# What does a DUF3786 protein ask of a small binder?

Which two chains are involved?

Target, a DUF3786 domain-containing protein from Desulfosarcina: MDRRIAFFGKHYSFHADRLVDNLGRGPARAIAELIYHYLTAPQPMSVASDDAWYSFRELRGAGPLTVNFANNTHKTITATFGGDLSALDLSAAKLTGLLESGQGFDRRYRFHAFPEVPLILNYNAADDLFPAQAGLLFHRSIQNLFDIRELFTLGTYLTGRLISSAGHS

Starting binder, 74 residues: GKVKKIKKKLNDAHSMILWSLKHKKDPDDQKELKALLKEAEALIAAGDKKLEEKVPFVIKAMDFLIAVGYPKSN

Folding the sequences together gives this model.
Amino acid sequence: MDRRIAFFGKHYSFHADRLVDNLGRGPARAIAELIYHYLTAPQPMSVASDDAWYSFRELRGAGPLTVNFANNTHKTITATFGGDLSALDLSAAKLTGLLESGQGFDRRYRFHAFPEVPLILNYNAADDLFPAQAGLLFHRSIQNLFDIRELFTLGTYLTGRLISSAGHS
Amino acid sequence: GKVKKIKKKLNDAHSMILWSLKHKKDPDDQKELKALLKEAEALIAAGDKKLEEKVPFVIKAMDFLIAVGYPKSN
């Protein structure tokens, strides 16, 4: 039985021990390693009873990387989308992002790196009084699966995918 | 207009601070949230006064709140 995996809405399968998409192309090495790690992790879906979300700075080992993470994720997202919620919505749809109730934010999007590995983007659009603001959150359970470098990669990959589909002005 | 938007954003920030204090256990976050709460309540008590102080406060508070990891997911 061929194994199939969805990664931010993009489907891969295994052929002769290689990950390939529907065009026969493999992901970048860092992404392939991350997918292999997910698929080989023992009991990857052990979830504690509390439903809690962590920013990158709250993750184990994040300290030295926190500024670089912000620069390569939420600051880049706000610089790209600004006040343009429609552009954000179009980009999020391409990654199969799920719009949730905003809970005080203009947008709250859930993305699935893997079916059991969600990330949340909270976003406030810029207007005449307030700047754009973005926050990227990981579910509490994610550190059971990935080290801090892999979590950095997940956040920057999501950011790169969102930005690549945005229009340039 | 602008007054109504500023007051709404301030009230939203205040509600999010209260929610976060109940759910966020990190002592450094608790300290920051308590400081934000005190400032939010003072600005709310000012009513329509101090509008020029409310905007920078909302920006500061939302920068912290959006990265704190609350509210809870649905």
């Amino acid at each position: 039985m061929d194994r199939r995996i969805a990664f931010f809405g993009k489907h891969y399968s295994f052929h002769a021990d290689r990950l390939v998409d529907n065009l026969g192309r493999g992901p970048a090495r860092a992404i392939a390693e991350l997918i292999y790690h997910y698929l080989t992790a023992p009991q990857p879906m052990s979830v504690a009873s509390d439903d809690a979300w962590y920013s990158f700075r709250e993750l184990r080992g994040a300290g030295p990387l926190t500024v670089n993470f912000a620069n390569n994720t939420h600051k880049t997202i706000t610089a790209t989308f600004g006040g343009d919620l429609s552009a954000l919505d179009l980009s999020a749809a391409k990654l199969t992002g799920l719009l949730e109730s905003g809970q005080g934010f203009d947008r709250r999007y859930r993305f699935h790196a893997f079916p059991e590995v969600p990330l949340i983007l909270n976003y406030n659009a810029a207007d005449d009084l307030f700047p754009a603001q973005a926050g990227l959150l990981f579910h509490r359970s994610i550190q059971n699966l990935f080290d801090i470098r892999e979590l950095f990669t997940l956040g920057t990959y999501l950011t790169g995918r969102l930005i690549s589909s945005a229009g340039h002005s | 207009g602008k007054v109504k938007k500023i007051k709404k954003k301030l009230n939203d920030a205040h509600s999010m601070i209260l929610w976060s204090l109940k759910h966020k256990k990190d002592p450094d976050d608790q300290k920051e949230l308590k400081a934000l709460l005190k400032e939010a309540e003072a600005l709310i008590a000012a009513g329509d006064k101090k509008l020029e102080e409310k905007v920078p406060f909302v920006i500061k508070a939302m920068d912290f709140l959006i990265a704190v990891g609350y509210p809870k997911s649905n």

Where do they meet? On the target, the site joins a polar, charged stretch (R57, E58, D127, D128) to greasy surface at F105, L129, F130 and P131, with strand residues such as Q133 and A134 alongside. The binder covers it with helices 1 and 3, the start of helix 2, and its C-terminal tail.

How far can this be trusted? Nothing here was measured in a laboratory: structures and outcomes alike are computed by a structure prediction model. Each step applies its edits to the reference, the best design so far.

## V58A and M62L

Both edits trim helix 3 of the binder, where V58 packs against the target's F130 and M62 against F105. Relative to the reference, is the double variant predicted to be a tighter or a looser binder?

Looser, by the model's estimate, so the reference stays. A58 still reaches F130, but L62 loses F105 and only grazes Q133. Shorter side chains probably fill this greasy surface less well, though the step cannot say which edit matters more.

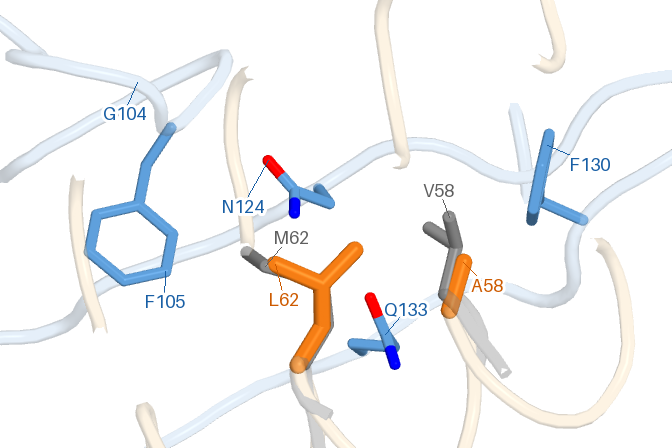
Close-up of V58A and M62L near F105, F130 and Q133, with the old side chains gray, the new ones orange and the target's residues blue. Dashes in these pictures mark polar contacts in a single prediction; a bond that most other predictions lack is treated as absent in the text.

## I66N and G69W

On helix 3, I66 sits among the target's F105, N122, Q133 and A134. In the loop after it, G69 lightly touches W53, E58 and L137. What happens to predicted affinity when asparagine and tryptophan go in here?

It is expected to fall a long way, and the reference is kept. Neither new side chain can be placed with confidence, so the contacts explain little. One plausible reason is that polar asparagine is a poor substitute for isoleucine beside F105.

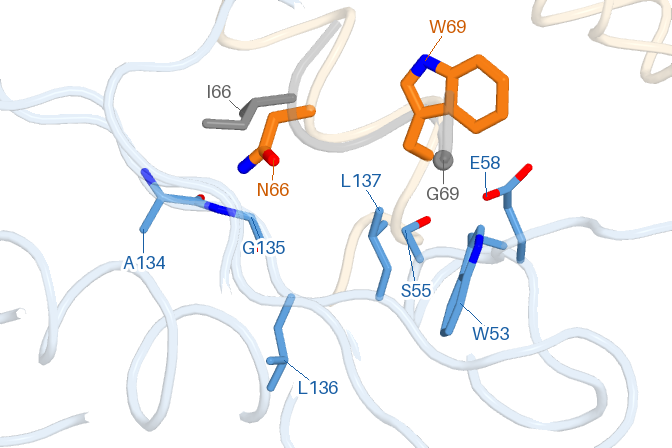
Close-up of I66N and G69W, laid onto the earlier design's pose, near W53, E58 and A134.

## I66V and A67S

Here I66 becomes a slightly smaller greasy residue, while its neighbor A67, whose backbone hydrogen-bonds to the target's S55, gains a hydroxyl. Does this leave the binder better or worse than the reference, as predicted?

Neither; modelled binding looks about equal, and the edits are not carried forward. V66 keeps F105 and A134 and adds G135, while losing N122 and Q133. S67 keeps the backbone bond to S55. Valine is probably close enough to isoleucine in size and greasiness to serve.

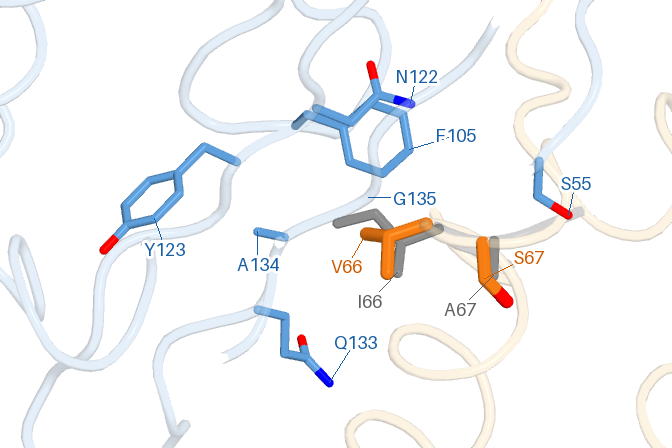
Close-up of I66V and A67S near S55, F105, A134 and G135.

## D29G and A67M

D29, at helix 2, forms a salt bridge with the target's R57 but also lies near E58, a like charge. A67 offers its backbone to S55. What do glycine at 29 and methionine at 67 do to predicted binding?

Nothing notable; it is expected to hold steady, and the reference is unchanged. G29 makes no lasting contact, while M67 packs against S55, H74 and G135. The new packing may offset the lost salt bridge, but the edits are not separated.

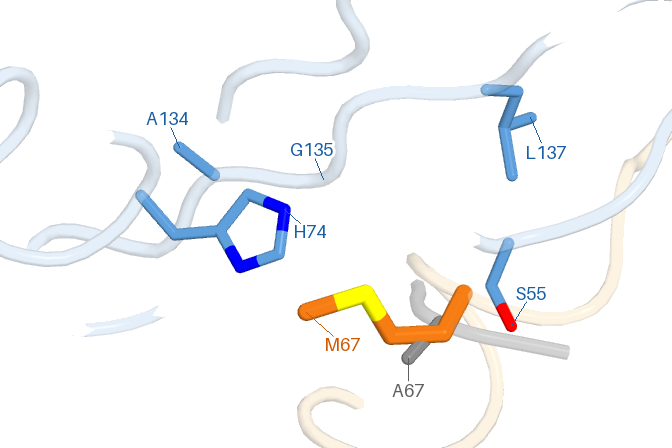
Close-up of A67M near S55, H74 and G135.

## I66L and G69Q

I66 returns to the test, still set among F105, N122, Q133 and A134, along with G69 and its light touches on W53, E58 and L137. How do leucine and glutamine rate in the prediction: help, hurt or neutral?

They hurt, so the reference stays. Yet L66 keeps all of isoleucine's contacts and adds G135, and Q69 packs against W53. The contacts do not explain the loss.

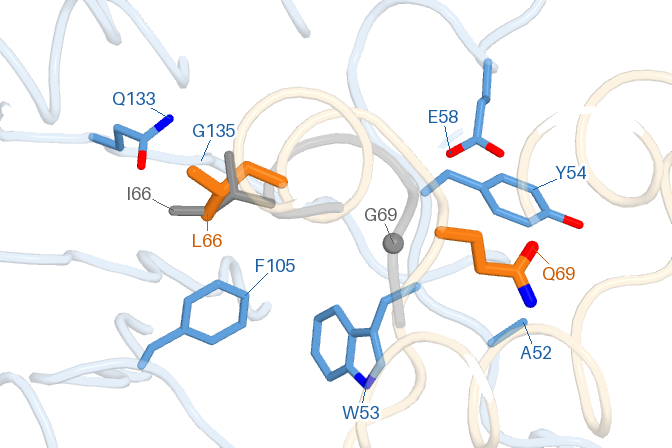
Close-up of I66L and G69Q near W53, F105, Q133 and G135.

## I6L and V58A

I6, on helix 1, rests against the target's L129; V58, across on helix 3, rests against F130. Would swapping the reference for this variant improve the predicted hit?

No, it is a modelled setback, and neither edit is kept. L6 shifts from L129 to F130, and A58 still meets F130, but the binder's V55 loses its own contact there. Smaller alanine may loosen the packing around F130; V58A has now appeared in two weaker variants, each time with a partner.

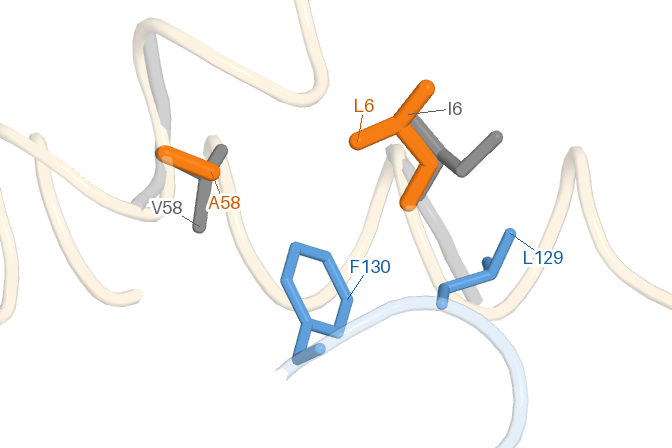
Close-up of I6L and V58A near L129 and F130.

## I59Y and Y70Q

I59, on helix 3, packs against F130 and P131, and its backbone hydrogen-bonds to Q133. Y70, in the tail, brushes F105. Is the variant with tyrosine at 59 and glutamine at 70 predicted to bind tighter or looser than the reference?

Looser, and the reference holds its place. Y59 keeps P131 and the backbone bond but loses F130, while Q70 packs against F105. The binder's D63 also loses its hydrogen bond to Q133. Tyrosine is probably too bulky to sit as isoleucine does.

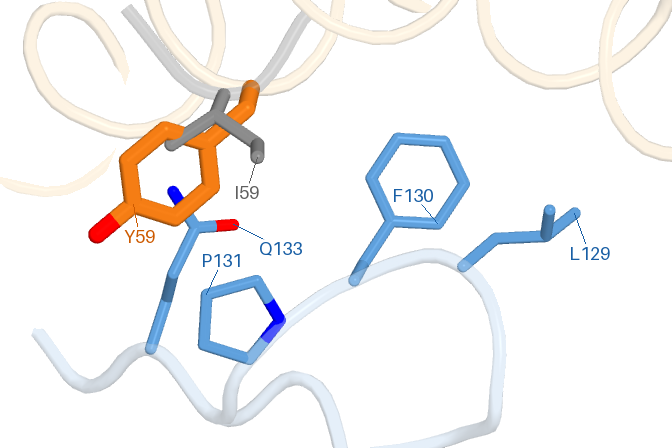
Close-up of I59Y near F130, P131 and Q133.

## K5L and K72R

K5, on helix 1, forms salt bridges with the target's D127 and D128 and packs against L129 and F130. K72, in the tail, lightly touches D51 and Q103. What happens to predicted affinity when they become leucine and arginine?

It falls, and the edits are dropped. L5 keeps L129 and F130 but has no charge to offer the two aspartates, the likeliest cause of the loss. R72 packs against Q103, which does not make up for it.

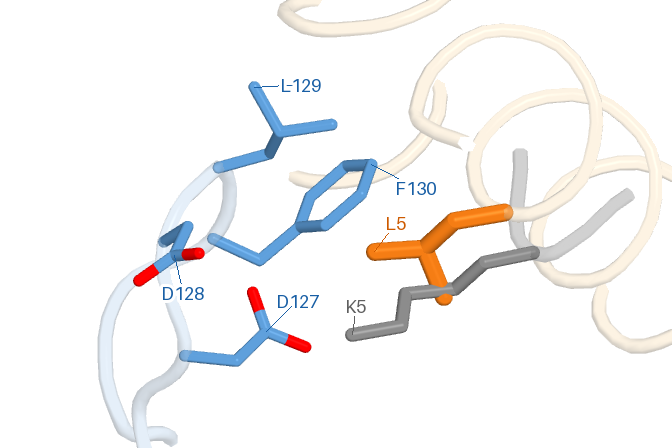
Close-up of K5L near D127, D128, L129 and F130.

## K9Q and K24S

K9, on helix 1, packs along F130, and K24, in a loop, forms a salt bridge with the target's E58. Do glutamine and serine leave the binder better or worse, as modelled?

Much worse, so the reference remains. Q9 still packs against F130, but S24 has no steady contact, and I6 loses L129. The missing charge opposite E58 is a reasonable suspect, although K9Q could share the blame.

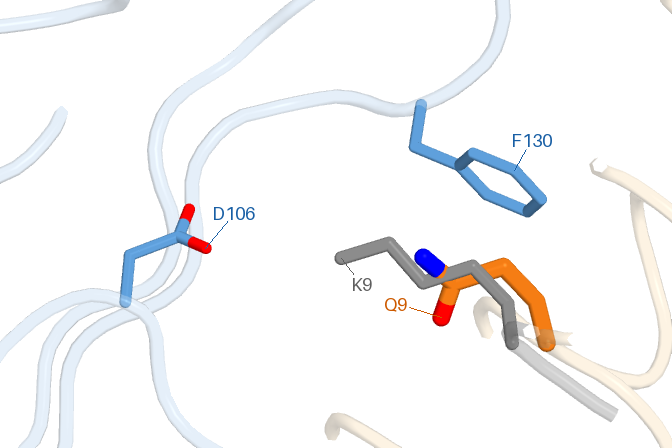
Close-up of K9Q near D106 and F130.

## A67K and K72P

A67 gives its backbone to S55, and K72 lightly touches D51 and Q103. What do lysine at 67 and proline at 72 do to predicted binding?

They strengthen it greatly in the model, and this variant becomes the reference. The backbone at K67 now bonds to both S55 and R57, while P72 only grazes G102, Q103 and R108. Elsewhere, K2 gains a salt bridge with D128 as K5 loses its own, and D12 gains a hydrogen bond to Q103. These modest changes do not fully explain so large a gain, nor show which edit drives it.

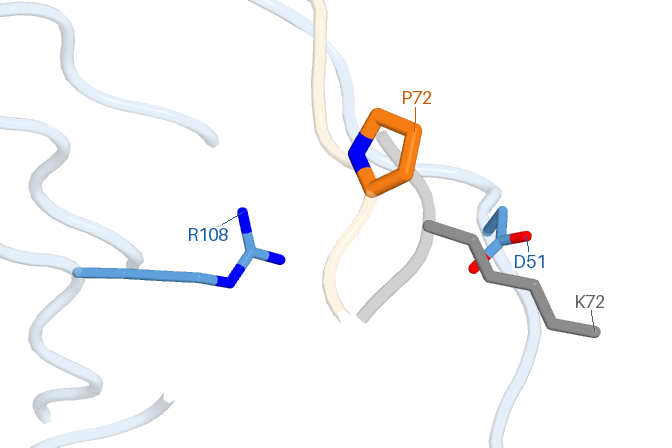
Close-up of K72P near D51 and R108.

## S15F and M62R

S15, on helix 1, barely meets Q103, and M62 packs against F105. How do phenylalanine and arginine rate in the prediction: help, hurt or neutral?

They hurt badly, and the reference stands. F15 packs against Q103. R62 leaves F105 for N124 and Q133, with a hydrogen bond to Q133, and I59 loses its backbone bond to that same residue. A charged side chain is probably a poor replacement for methionine beside F105.

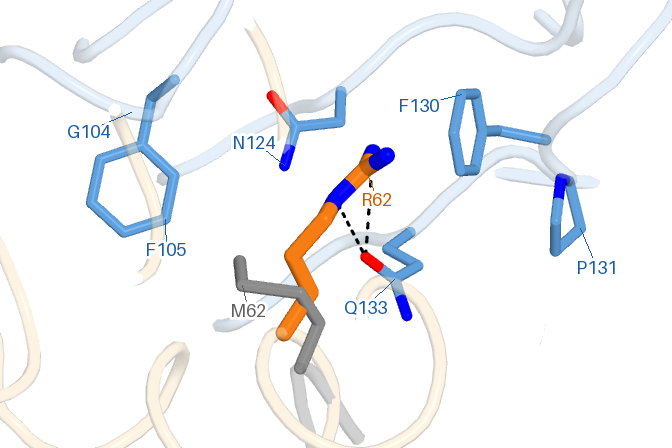
Close-up of M62R near F105, N124 and Q133.

## K9H and I59K

K9 packs against F130; I59 packs against F130 and P131 and bonds through its backbone to Q133. Would the variant with histidine at 9 and lysine at 59 improve the predicted hit?

No, it is a severe setback on paper, and the reference is unchanged. H9 and K59 both keep their packing, but the backbone bond at 59 is gone, as is D63's hydrogen bond to Q133. Putting a charge against greasy F130 and P131 probably costs more than the remaining contact returns.

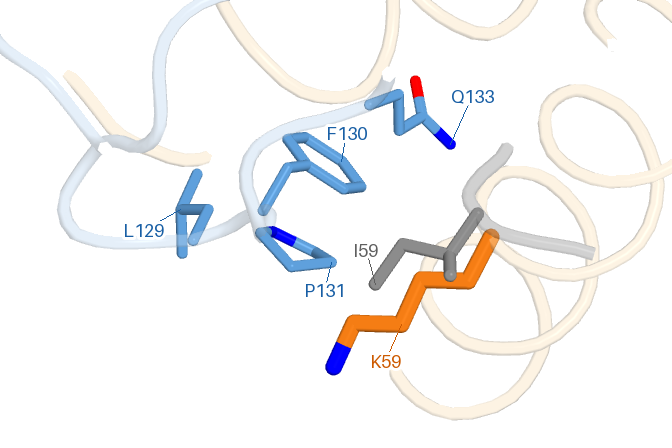
Close-up of I59K near F130, P131 and Q133.

## D12H and P72T

D12, on helix 1, hydrogen-bonds to Q103 and packs against Q103 and G104. P72 lightly touches G102, Q103 and R108. Is this variant predicted to be tighter or looser than the reference?

Far looser, so both edits are set aside. H12 bonds to the backbone of G104 but loses Q103, and T72 has no steady contact. Losing proline's stiffness may free the tail, though D12H could be equally responsible.

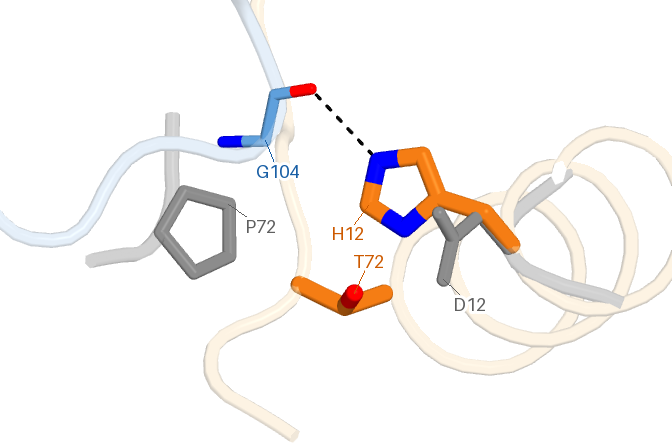
Close-up of D12H and P72T near G104, with the old binder laid onto the new pose.

## K5R and P71A

In the current reference, K5 has a salt bridge with D127 alone, and P71, in the tail, packs against W53. What happens to predicted affinity when they become arginine and alanine?

It rises, and this variant becomes the reference. R5 pairs with both D127 and D128 and packs against L129; A71 still packs against W53. Y70 gains a hydrogen bond to the backbone of Q103, while K2 loses its salt bridge with D128. Arginine's reach across both aspartates is a likely contributor, but P71A is not tested apart.

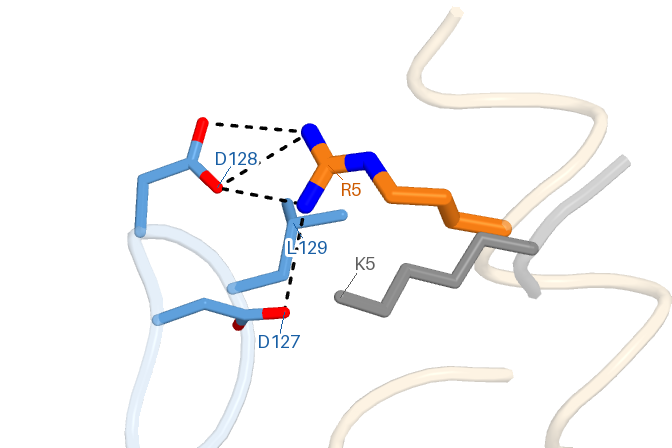
Close-up of K5R near D127, D128 and L129.

## V68H and N74Y

V68, on helix 3, lightly touches S55, R57 and E58. N74, the last residue, hydrogen-bonds to E100 and Q103. Do histidine and tyrosine leave the binder better or worse, as predicted?

Much worse, and the reference is kept. H68 gains a hydrogen bond to R57, but Y74 only grazes E100 and S101, and M62 loses F105. Swapping small, polar asparagine for a bulky ring probably costs the tail its polar contacts.

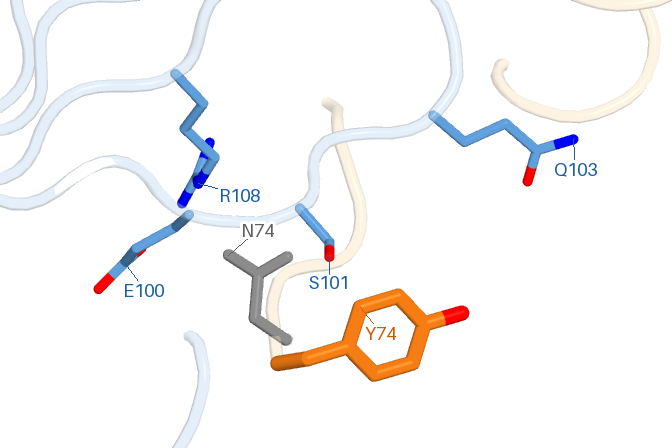
Close-up of N74Y near E100, S101 and Q103.

## Which design comes out on top?

The best design carries K5R, A67K, P71A and K72P, and is predicted to bind far better than the starting one.

Final binder: GKVKRIKKKLNDAHSMILWSLKHKKDPDDQKELKALLKEAEALIAAGDKKLEEKVPFVIKAMDFLIKVGYAPSN

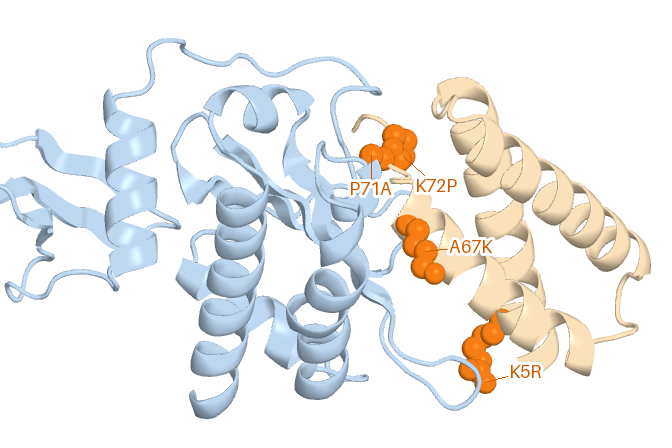
The whole final complex, target pale blue and binder pale orange, with the side chains that differ from the start as orange spheres.

## What does this target want from a binder?

What belongs against F105, F130 and P131? The predictions favor greasy side chains of the right size: isoleucine at 59, methionine at 62, and isoleucine at 66, where valine also passes. Charge at 59 or 62 coincides with heavy losses, as does asparagine at 66. Keeping valine at 58 looks prudent, though V58A was never tried alone.

Where does charge help? Position 5 favors a basic residue facing D127 and D128, with arginine ahead of lysine and leucine behind, always with a second edit present. Lysine at 24, opposite E58, and lysine at 9, along F130, also look worth keeping. The salt bridge from D29 to R57 seems less critical.

What about the end of the chain? Position 67 accepts several side chains, perhaps because its backbone does much of the work. Proline at 72 and asparagine at 74 are favored, but their evidence comes from paired edits. Avoid trading a well-fitted residue for a bulkier one just to gain contacts: several variants here gain some and are still predicted to bind less well.